# Side-chain swaps in a nanobody against a DUF4136 domain-containing protein

The target is a DUF4136 domain-containing protein from Flavobacteriales: MKAVHLIFISFLTLTACYQSKIDKYNSIIDRVTRVEINFKNTGKKIELDKNQVEIFKDILKRNIEPEIQRKFIADIQIDLYANENRIGFLTVTDKVTNPFVNFDSDDLNFGFQMTYEIGQYLNEKE

The starting nanobody, numbered sequentially along its chain: QVQLVETGGGLVQPGGSLRLSCTASGFTVSRYLMTWYRQAPGKQRELVAVIFAEDGGTNYTDSVRGRFTISRDNTKNMVYLQMNSLKPEDTAVYYCNVFFKDSWGQGTQVTVSS

This is the structural model for those sequences.
């Protein structure tokens, strides 16, 4: 009886933790004003324009499911700026259909599967 | 090989409506994030609306929210912009695009004037 209550309480706590991470992540993304994409294999850099930044922020906030970060050699790094200050960055695995991504900032770090739209963008731009 | 052709612009009085169409070839619109932009004379091109690939979710710039509706017809490979309650400030050349494309078509002129 108590074991069932403890499992249920742990599930609710895990759910609240995920939602708290999503809320904090969205707050960080909302502050972004500049995005720089670095393709490490080619040395190519892309600075998004003002309109692309707004679309990119919308994509970054869609259907995020926080996971434990994965260790990998990143081919792509995406730096997220509030004006002159980098406030976070993404490191991306391989650019196939749904790439895995590590998000890193001062106060929040997690991994997630990137949405189809971002994977397509990165594949088209490299 | 990606081509996008905008049609449906015209002259309309304030408060009127127009429906813009975007005919796409060389790719399937339902697989990509599609956008509408506009550019008024002497101003920078601005984002108006987006429609997301698989779930069809939408978003709008604040100045058109509640008045404009982006949609798509996957069987015709087309994207639309329904524009209601038009204002003189909506006067612009309107362009559709795929999120990643760096080049622009001719667009379609919308003029809102009495």
């Amino acid at each position: 009886m108590k074991a069932v209550h403890l499992i249920f309480i742990s599930f609710l706590t895990l759910t609240a933790c995920y939602q708290s991470k999503i809320d904090k992540y969205n707050s960080i993304i909302d502050r972004v004003t500049r995005v720089e994409i670095n393709f490490k294999n080619t040395g190519k850099k892309i600075e998004l324009d003002k309109n692309q930044v707004e679309i990119f922020k919308d994509i970054l906030k869609r259907n995020i499911e926080p996971e434990i970060q994965r260790k990998f050699i990143a081919d792509i790094q995406i730096d997220l700026y509030a004006n002159e200050n980098r406030i976070g960055f993404l490191t991306v695995t391989d650019k196939v259909t749904n790439p895995f991504v590590n998000f890193d900032s001062d106060d929040l770090n997690f991994g997630f599967q990137m949405t189809y739209e971002i994977g397509q963008y990165l594949n088209e731009k490299e | 090989q990606v081509q996008l052709v905008e049609t449906g612009g015209g002259l309309v009085q304030p408060g009127g409506s127009l429906r813009l169409s975007c005919t796409a070839s060389g790719f399937t619109v339902s697989r990509y994030l599609m956008t509408w932009y506009r550019q008024a004379p002497g101003k920078q091109r601005e984002l108006v609306a987006v429609i997301f690939a698989e779930d069809g979710g939408t978003n709008y710039t604040d100045s058109v929210r509640g008045r404009f509706t982006i949609s798509r017809d996957n069987t015709k490979n087309m994207v639309y912009l329904q524009m209601n309650s038009l204002k003189p400030e909506d006067t612009a050349v309107y362009y559709c695009n795929v999120f990643f494309k760096d080049s622009w078509g001719q667009g379609t002129q919308v003029t809102v004037s009495s």

All structures and binding outcomes here are computed, and none has been checked by experiment.

(1) R31→L + F52→L leaves the nanobody a much weaker predicted binder than the baseline, the best design so far. In CDR1, R31 hydrogen-bonds through the backbone to target Q120, while F52 in CDR2 packs against target D58, I59 and R62. The candidate has no reliable pose, so neither leucine's contacts can be read.

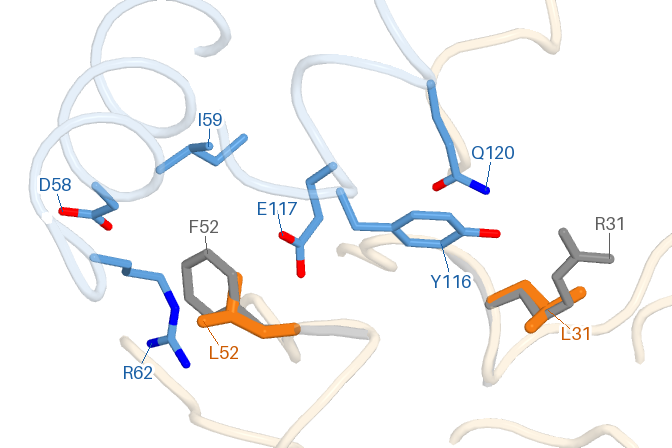
R31→L + F52→L overlaid on the baseline pose near target D58, R62 and Q120, with old side chains gray, new ones orange and target residues blue. Dashes in these pictures mark polar contacts in a single prediction; only those that persist from model to model count as bonds in the text.

(2) The predicted effect of F52→M + F99→L on binding is strongly negative. F99, in CDR3, lies against target Q52, I55, I59 and Y121, a largely hydrophobic helical surface suited to a ring. Both swaps trade a ring for an aliphatic chain, and their effects cannot be separated in this poorly placed candidate.

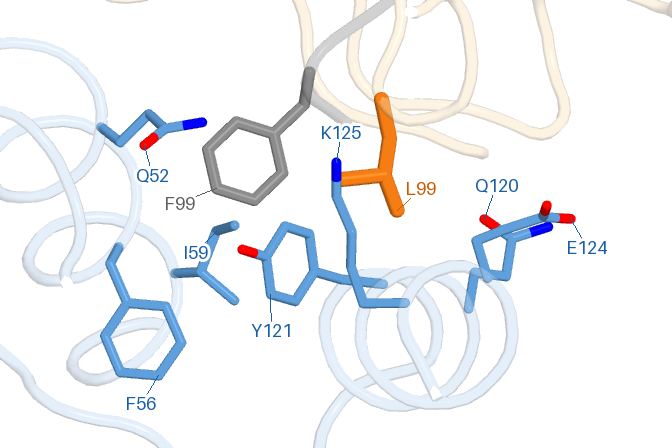
F99→L overlaid on the baseline pose near target Q52, I59 and Y121.

(3) Predicted binding with F99→I + F100→E worsens sharply. F100, also in CDR3, packs on target Y121 and E124 and makes a backbone hydrogen bond to target K125. No dependable pose emerges. Repulsion between the new glutamate and target E124 may contribute, as may the loss of the ring at 99.

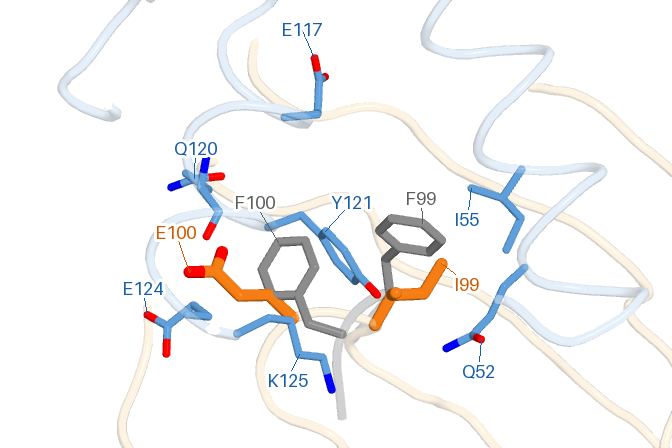
F99→I + F100→E overlaid on the baseline pose near target I55, Y121 and E124.

(4) The binder with F52→M alone is predicted to fall far below the baseline. The ring's contacts with target D58, I59 and R62 give way to an uncertain placement. Methionine keeps the hydrophobic character, so shape may matter in these surroundings. This swap alone could account for the result of candidate 2.

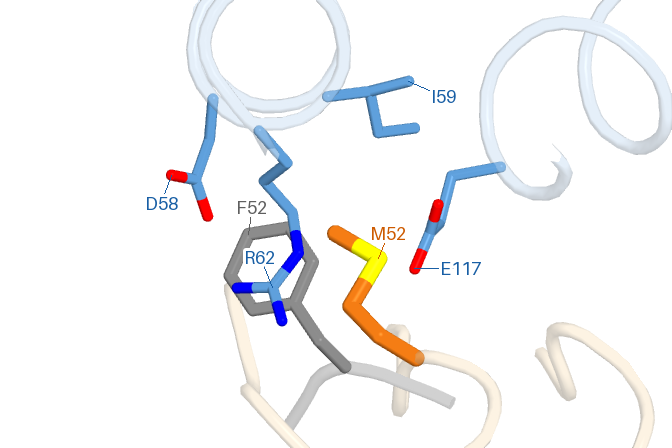
F52→M beside target D58, I59 and R62.

(5) Y32→I + D55→Y leaves a far weaker binder in the model. Y32 in CDR1 rests on target Q120, and D55 in CDR2 forms a salt bridge with target R62. Tyrosine cannot supply that charge pairing, but with two changes and no trustworthy pose, the cause stays open.

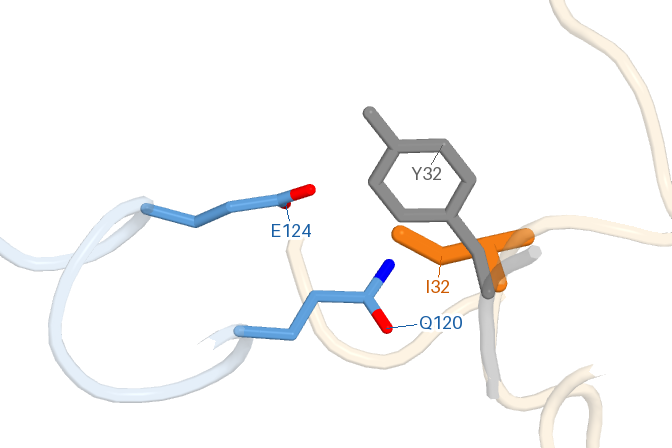
Y32→I beside target Q120 and E124.

(6) The computed effect of L33→F + F99→W on binding is heavily negative. L33 in CDR1 packs against target I55, I59 and E117, sharing both isoleucines with F99. Enlarging both side chains may overfill this patch, although the candidate's placement is too uncertain to show it.

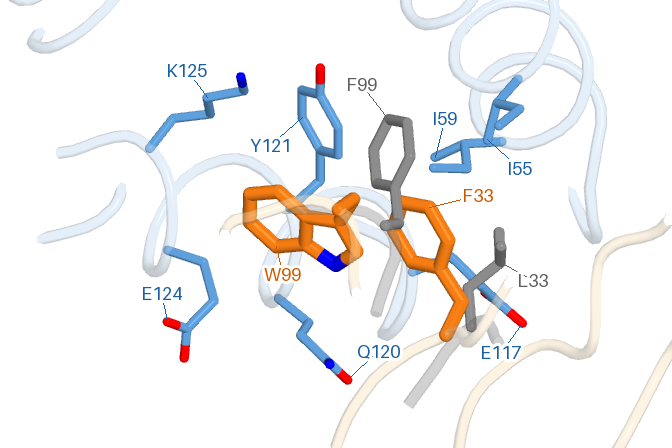
L33→F + F99→W beside target I55, I59, E117 and Y121.

(7) Modelled binding with F52→R + F99→R drops steeply. Both original rings touch target I59, and no credible pose forms without them. The arginines would bring charge to a hydrophobic surface, and the one at 52 could also repel target R62.

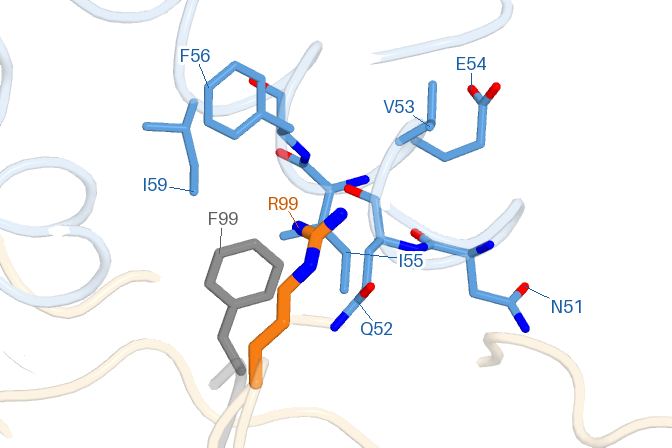
F99→R overlaid on the baseline pose near target Q52, I55 and I59.

(8) The binder with D55→W + F100→Y is expected to underperform the baseline by a wide margin. Tryptophan removes the charge that pairs with target R62, while tyrosine adds a hydroxyl to the ring lying on target Y121 and E124. The pose is unresolved. As in candidate 5, loss of the salt bridge is a plausible contributor.

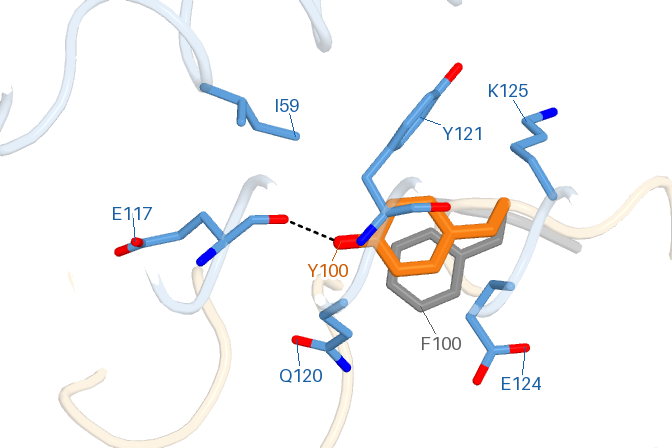
F100→Y beside target Y121, E124 and K125.

(9) F100→V leaves the nanobody a stronger predicted binder. Valine keeps the packing on target Y121 and E124 and the backbone hydrogen bond to target K125, and it also reaches target Q120. Binder K101 gains a salt bridge with target E124, while binder D102 loses its bridge with target K125. The smaller side chain may let CDR3 settle more favorably against the helix. This candidate becomes the baseline.

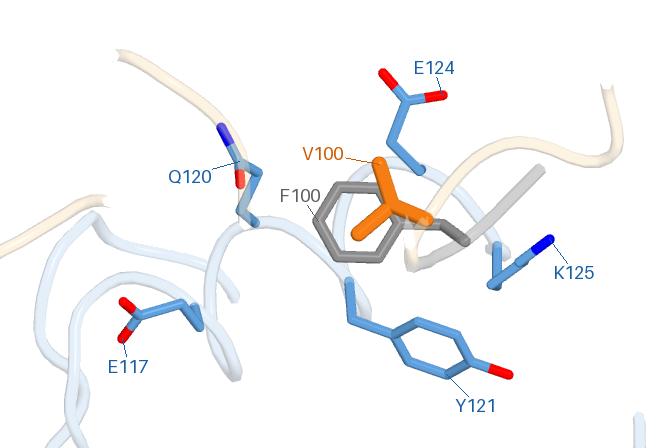
F100→V beside target Q120, Y121, E124 and K125.

(10) The predicted effect of L33→F on binding is strongly negative. Leucine fits against target I55, I59 and E117, whereas phenylalanine yields no well-defined complex. The ring is probably too bulky or rigid for this space, which could also explain candidate 6 without any contribution from its tryptophan.

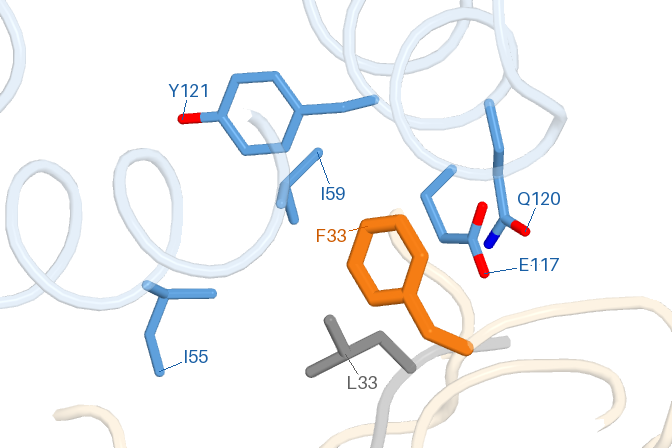
L33→F beside target I55, I59 and E117.

(11) Computed binding with T35→G worsens. T35, at the end of CDR1, only grazes target I55, and glycine makes no lasting contact, yet the pose shifts. Binder L33 gains a backbone hydrogen bond to target Q120, and F99 gains packing on target Q120 and E124. Meanwhile, binder R31 loses its bond to Q120, L33 leaves target I55, and framework Y37 leaves target N51. Threonine may therefore support the shape of the binding face despite touching little itself.

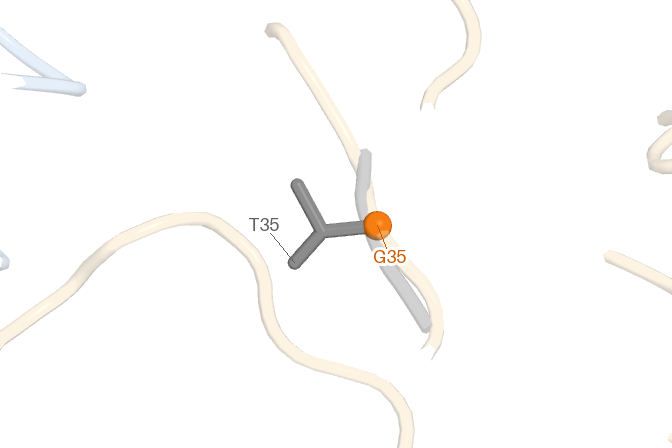
T35→G, with the baseline binder overlaid on the new pose and no target residue near enough to draw.

(12) The binder with L33→E + E54→G is predicted to trail the baseline badly. Binder E54 in CDR2 packs on target Y116 and makes a backbone hydrogen bond to target E117. Glycine removes that side chain, while glutamate at 33 would put an acid beside target I55, I59 and E117. Either could explain why the candidate finds no settled position.

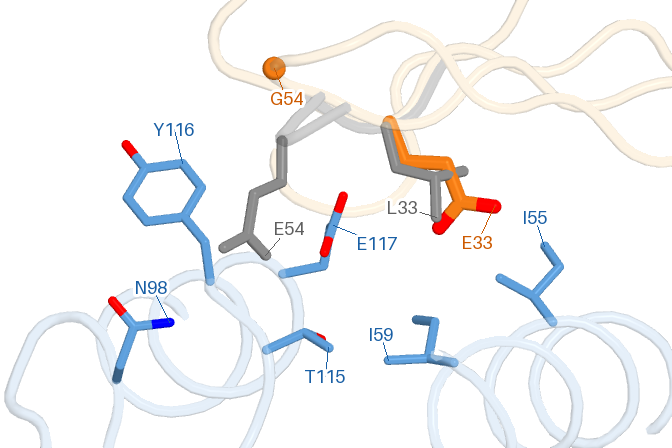
L33→E + E54→G overlaid on the baseline pose near target I55, I59, Y116 and E117.

(13) Y32→K + F52→I leaves a much weaker predicted binder. In this baseline, Y32 still lies on target Q120, and F52 touches target E117 as well as D58, I59 and R62. Both rings are removed together, and the unreliable pose does not reveal which change matters more.

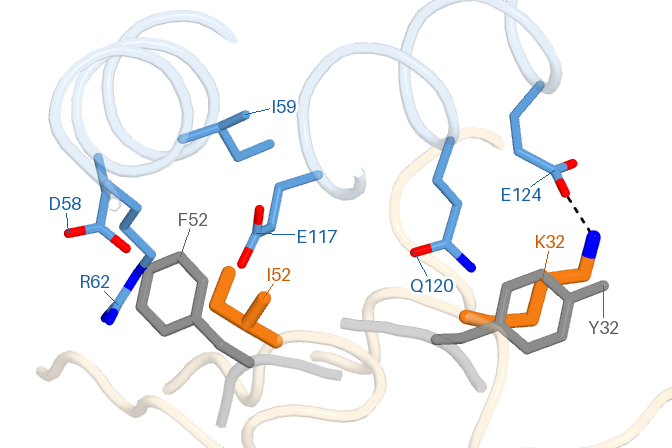
Y32→K + F52→I beside target D58, I59, R62 and Q120.

(14) The modelled effect of D55→L + F99→Q on binding is severely negative. Leucine gives up the salt bridge with target R62, and glutamine puts a polar amide where a ring covered target Q52, I55, I59 and Y121. Both look like chemical mismatches, though there is no firm pose to confirm either.

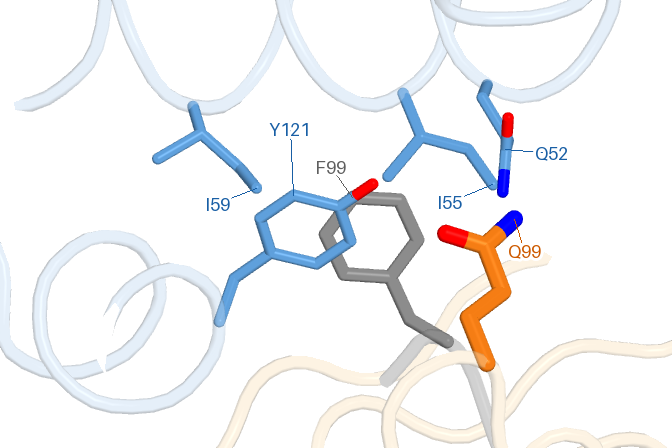
F99→Q overlaid on the baseline pose near target Q52, I55, I59 and Y121.

(15) Predicted binding with Y32→I + D55→S worsens greatly. The original contacts with target Q120 and R62 are again replaced by an ill-defined pose. Serine does not rescue the pairing seen in candidate 5, so bulk at 55 is unlikely to be the whole explanation. The lost charge and the isoleucine at 32 both remain possible causes.

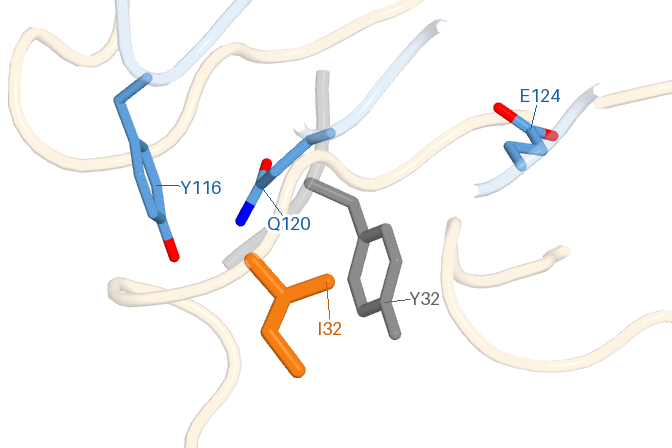
Y32→I beside target Y116, Q120 and E124.

(16) The binder with G57→R is predicted to underperform the baseline. G57 in CDR2 just brushes target R62, and the new arginine places a second positive charge close to it. Repulsion is the likely cost.

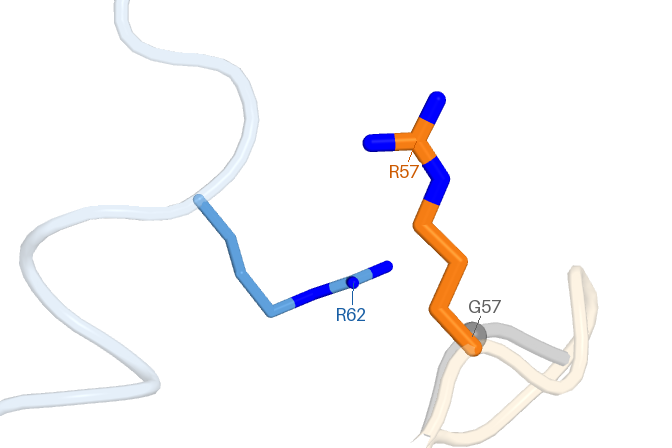
G57→R beside target R62.

(17) R31→E + E54→L leaves a stronger binder in the model. Binder E31 keeps the backbone hydrogen bond to target Q120 and adds one to target Y116. Binder L54 still packs on Y116 but loses the backbone bond to target E117. Leucine may suit the aromatic surface better, and it removes an acid near E117, but neither swap can be credited separately. Both join F100→V in the baseline.

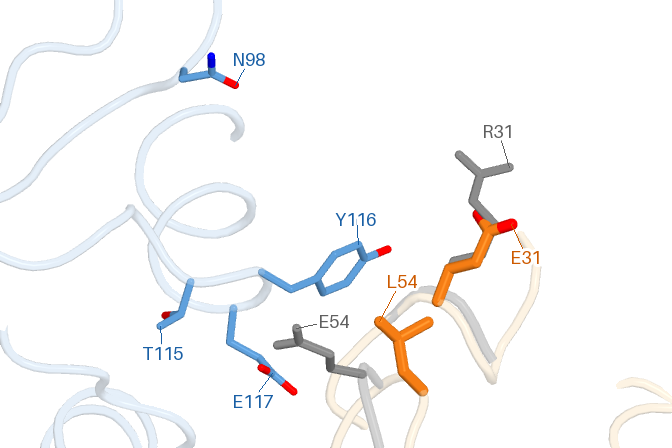
R31→E + E54→L beside target Y116 and E117.

(18) The predicted effect of V50→F + F52→A on binding is positive. In CDR2, V50 touches only target I55, whereas F50 reaches both I55 and D58. F52, by now lying on target D58, R62 and E117, shrinks to an alanine that touches R62 alone. Binder N59 loses its hydrogen bond to target D58. The new ring may take over part of the old one's role while alanine makes room, which would fit the poor results at 52 when valine remained at 50. Neither swap is tested alone, and both are carried forward.

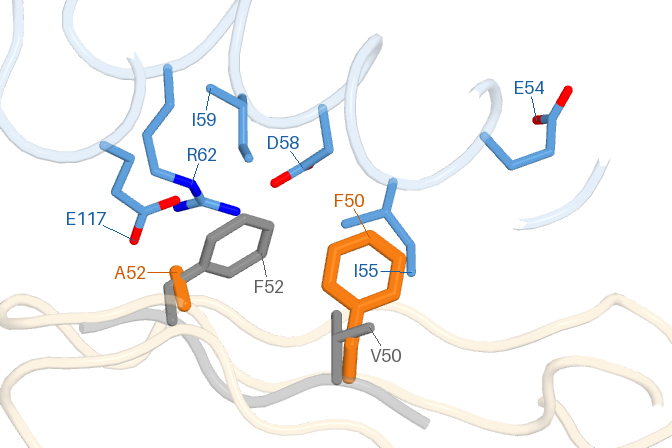
V50→F + F52→A beside target I55, D58 and R62.

(19) Computed binding with Y32→M + L33→S declines sharply. Methionine replaces the ring on target Q120, and serine is small and polar where leucine covered target I55, I59 and E117. Lost hydrophobic packing is a reasonable inference, but no convincing pose is available to test it. The baseline stands.

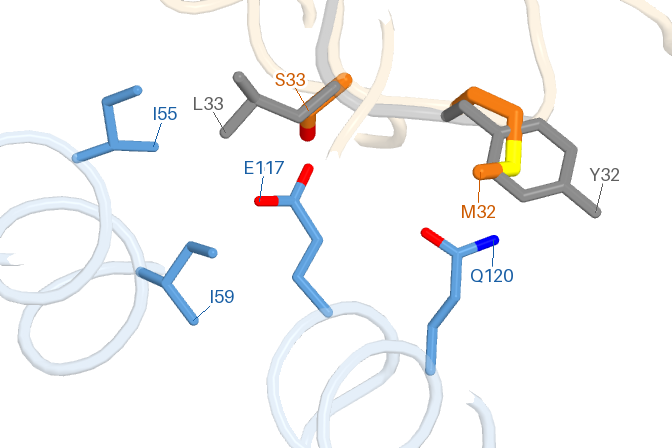
Y32→M + L33→S overlaid on the baseline pose near target I55, I59, E117 and Q120.

The best design is candidate 18, which carries R31→E + V50→F + F52→A + E54→L + F100→V. Its interface is modelled with confidence, and it is predicted to bind far better than the starting nanobody.

Its sequence is: QVQLVETGGGLVQPGGSLRLSCTASGFTVSEYLMTWYRQAPGKQRELVAFIAALDGGTNYTDSVRGRFTISRDNTKNMVYLQMNSLKPEDTAVYYCNVFVKDSWGQGTQVTVSS

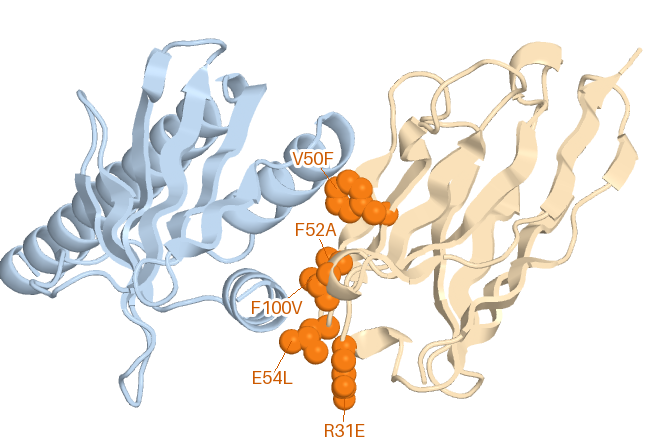
The whole final complex, with the target pale blue, the binder pale orange and side chains that differ from the start shown as orange spheres.

For this target, the predictions favor closely fitted hydrophobic cover over its helical residues I55, I59 and Y121. The binder supplies this with leucine at 33, phenylalanine at 99, and phenylalanine at 50 paired with alanine at 52. On the helix running from target Y116 to K125, they favor a compact valine at binder position 100 and the combination of E31 and L54, with Y32 retained against target Q120. Salt bridges flank the packing, from binder D55 to target R62 and from binder K101 to target E124, while framework Y37, R45 and L47 meet target N51.

The predictions argue against a ring at binder position 33, glycine at 35, positive charge near target R62, and replacing F52 without a compensating change nearby. Keeping Y32, D55 and F99 is also the safer choice, since every candidate that changes one is predicted to bind far worse, although each of those candidates carries a second swap.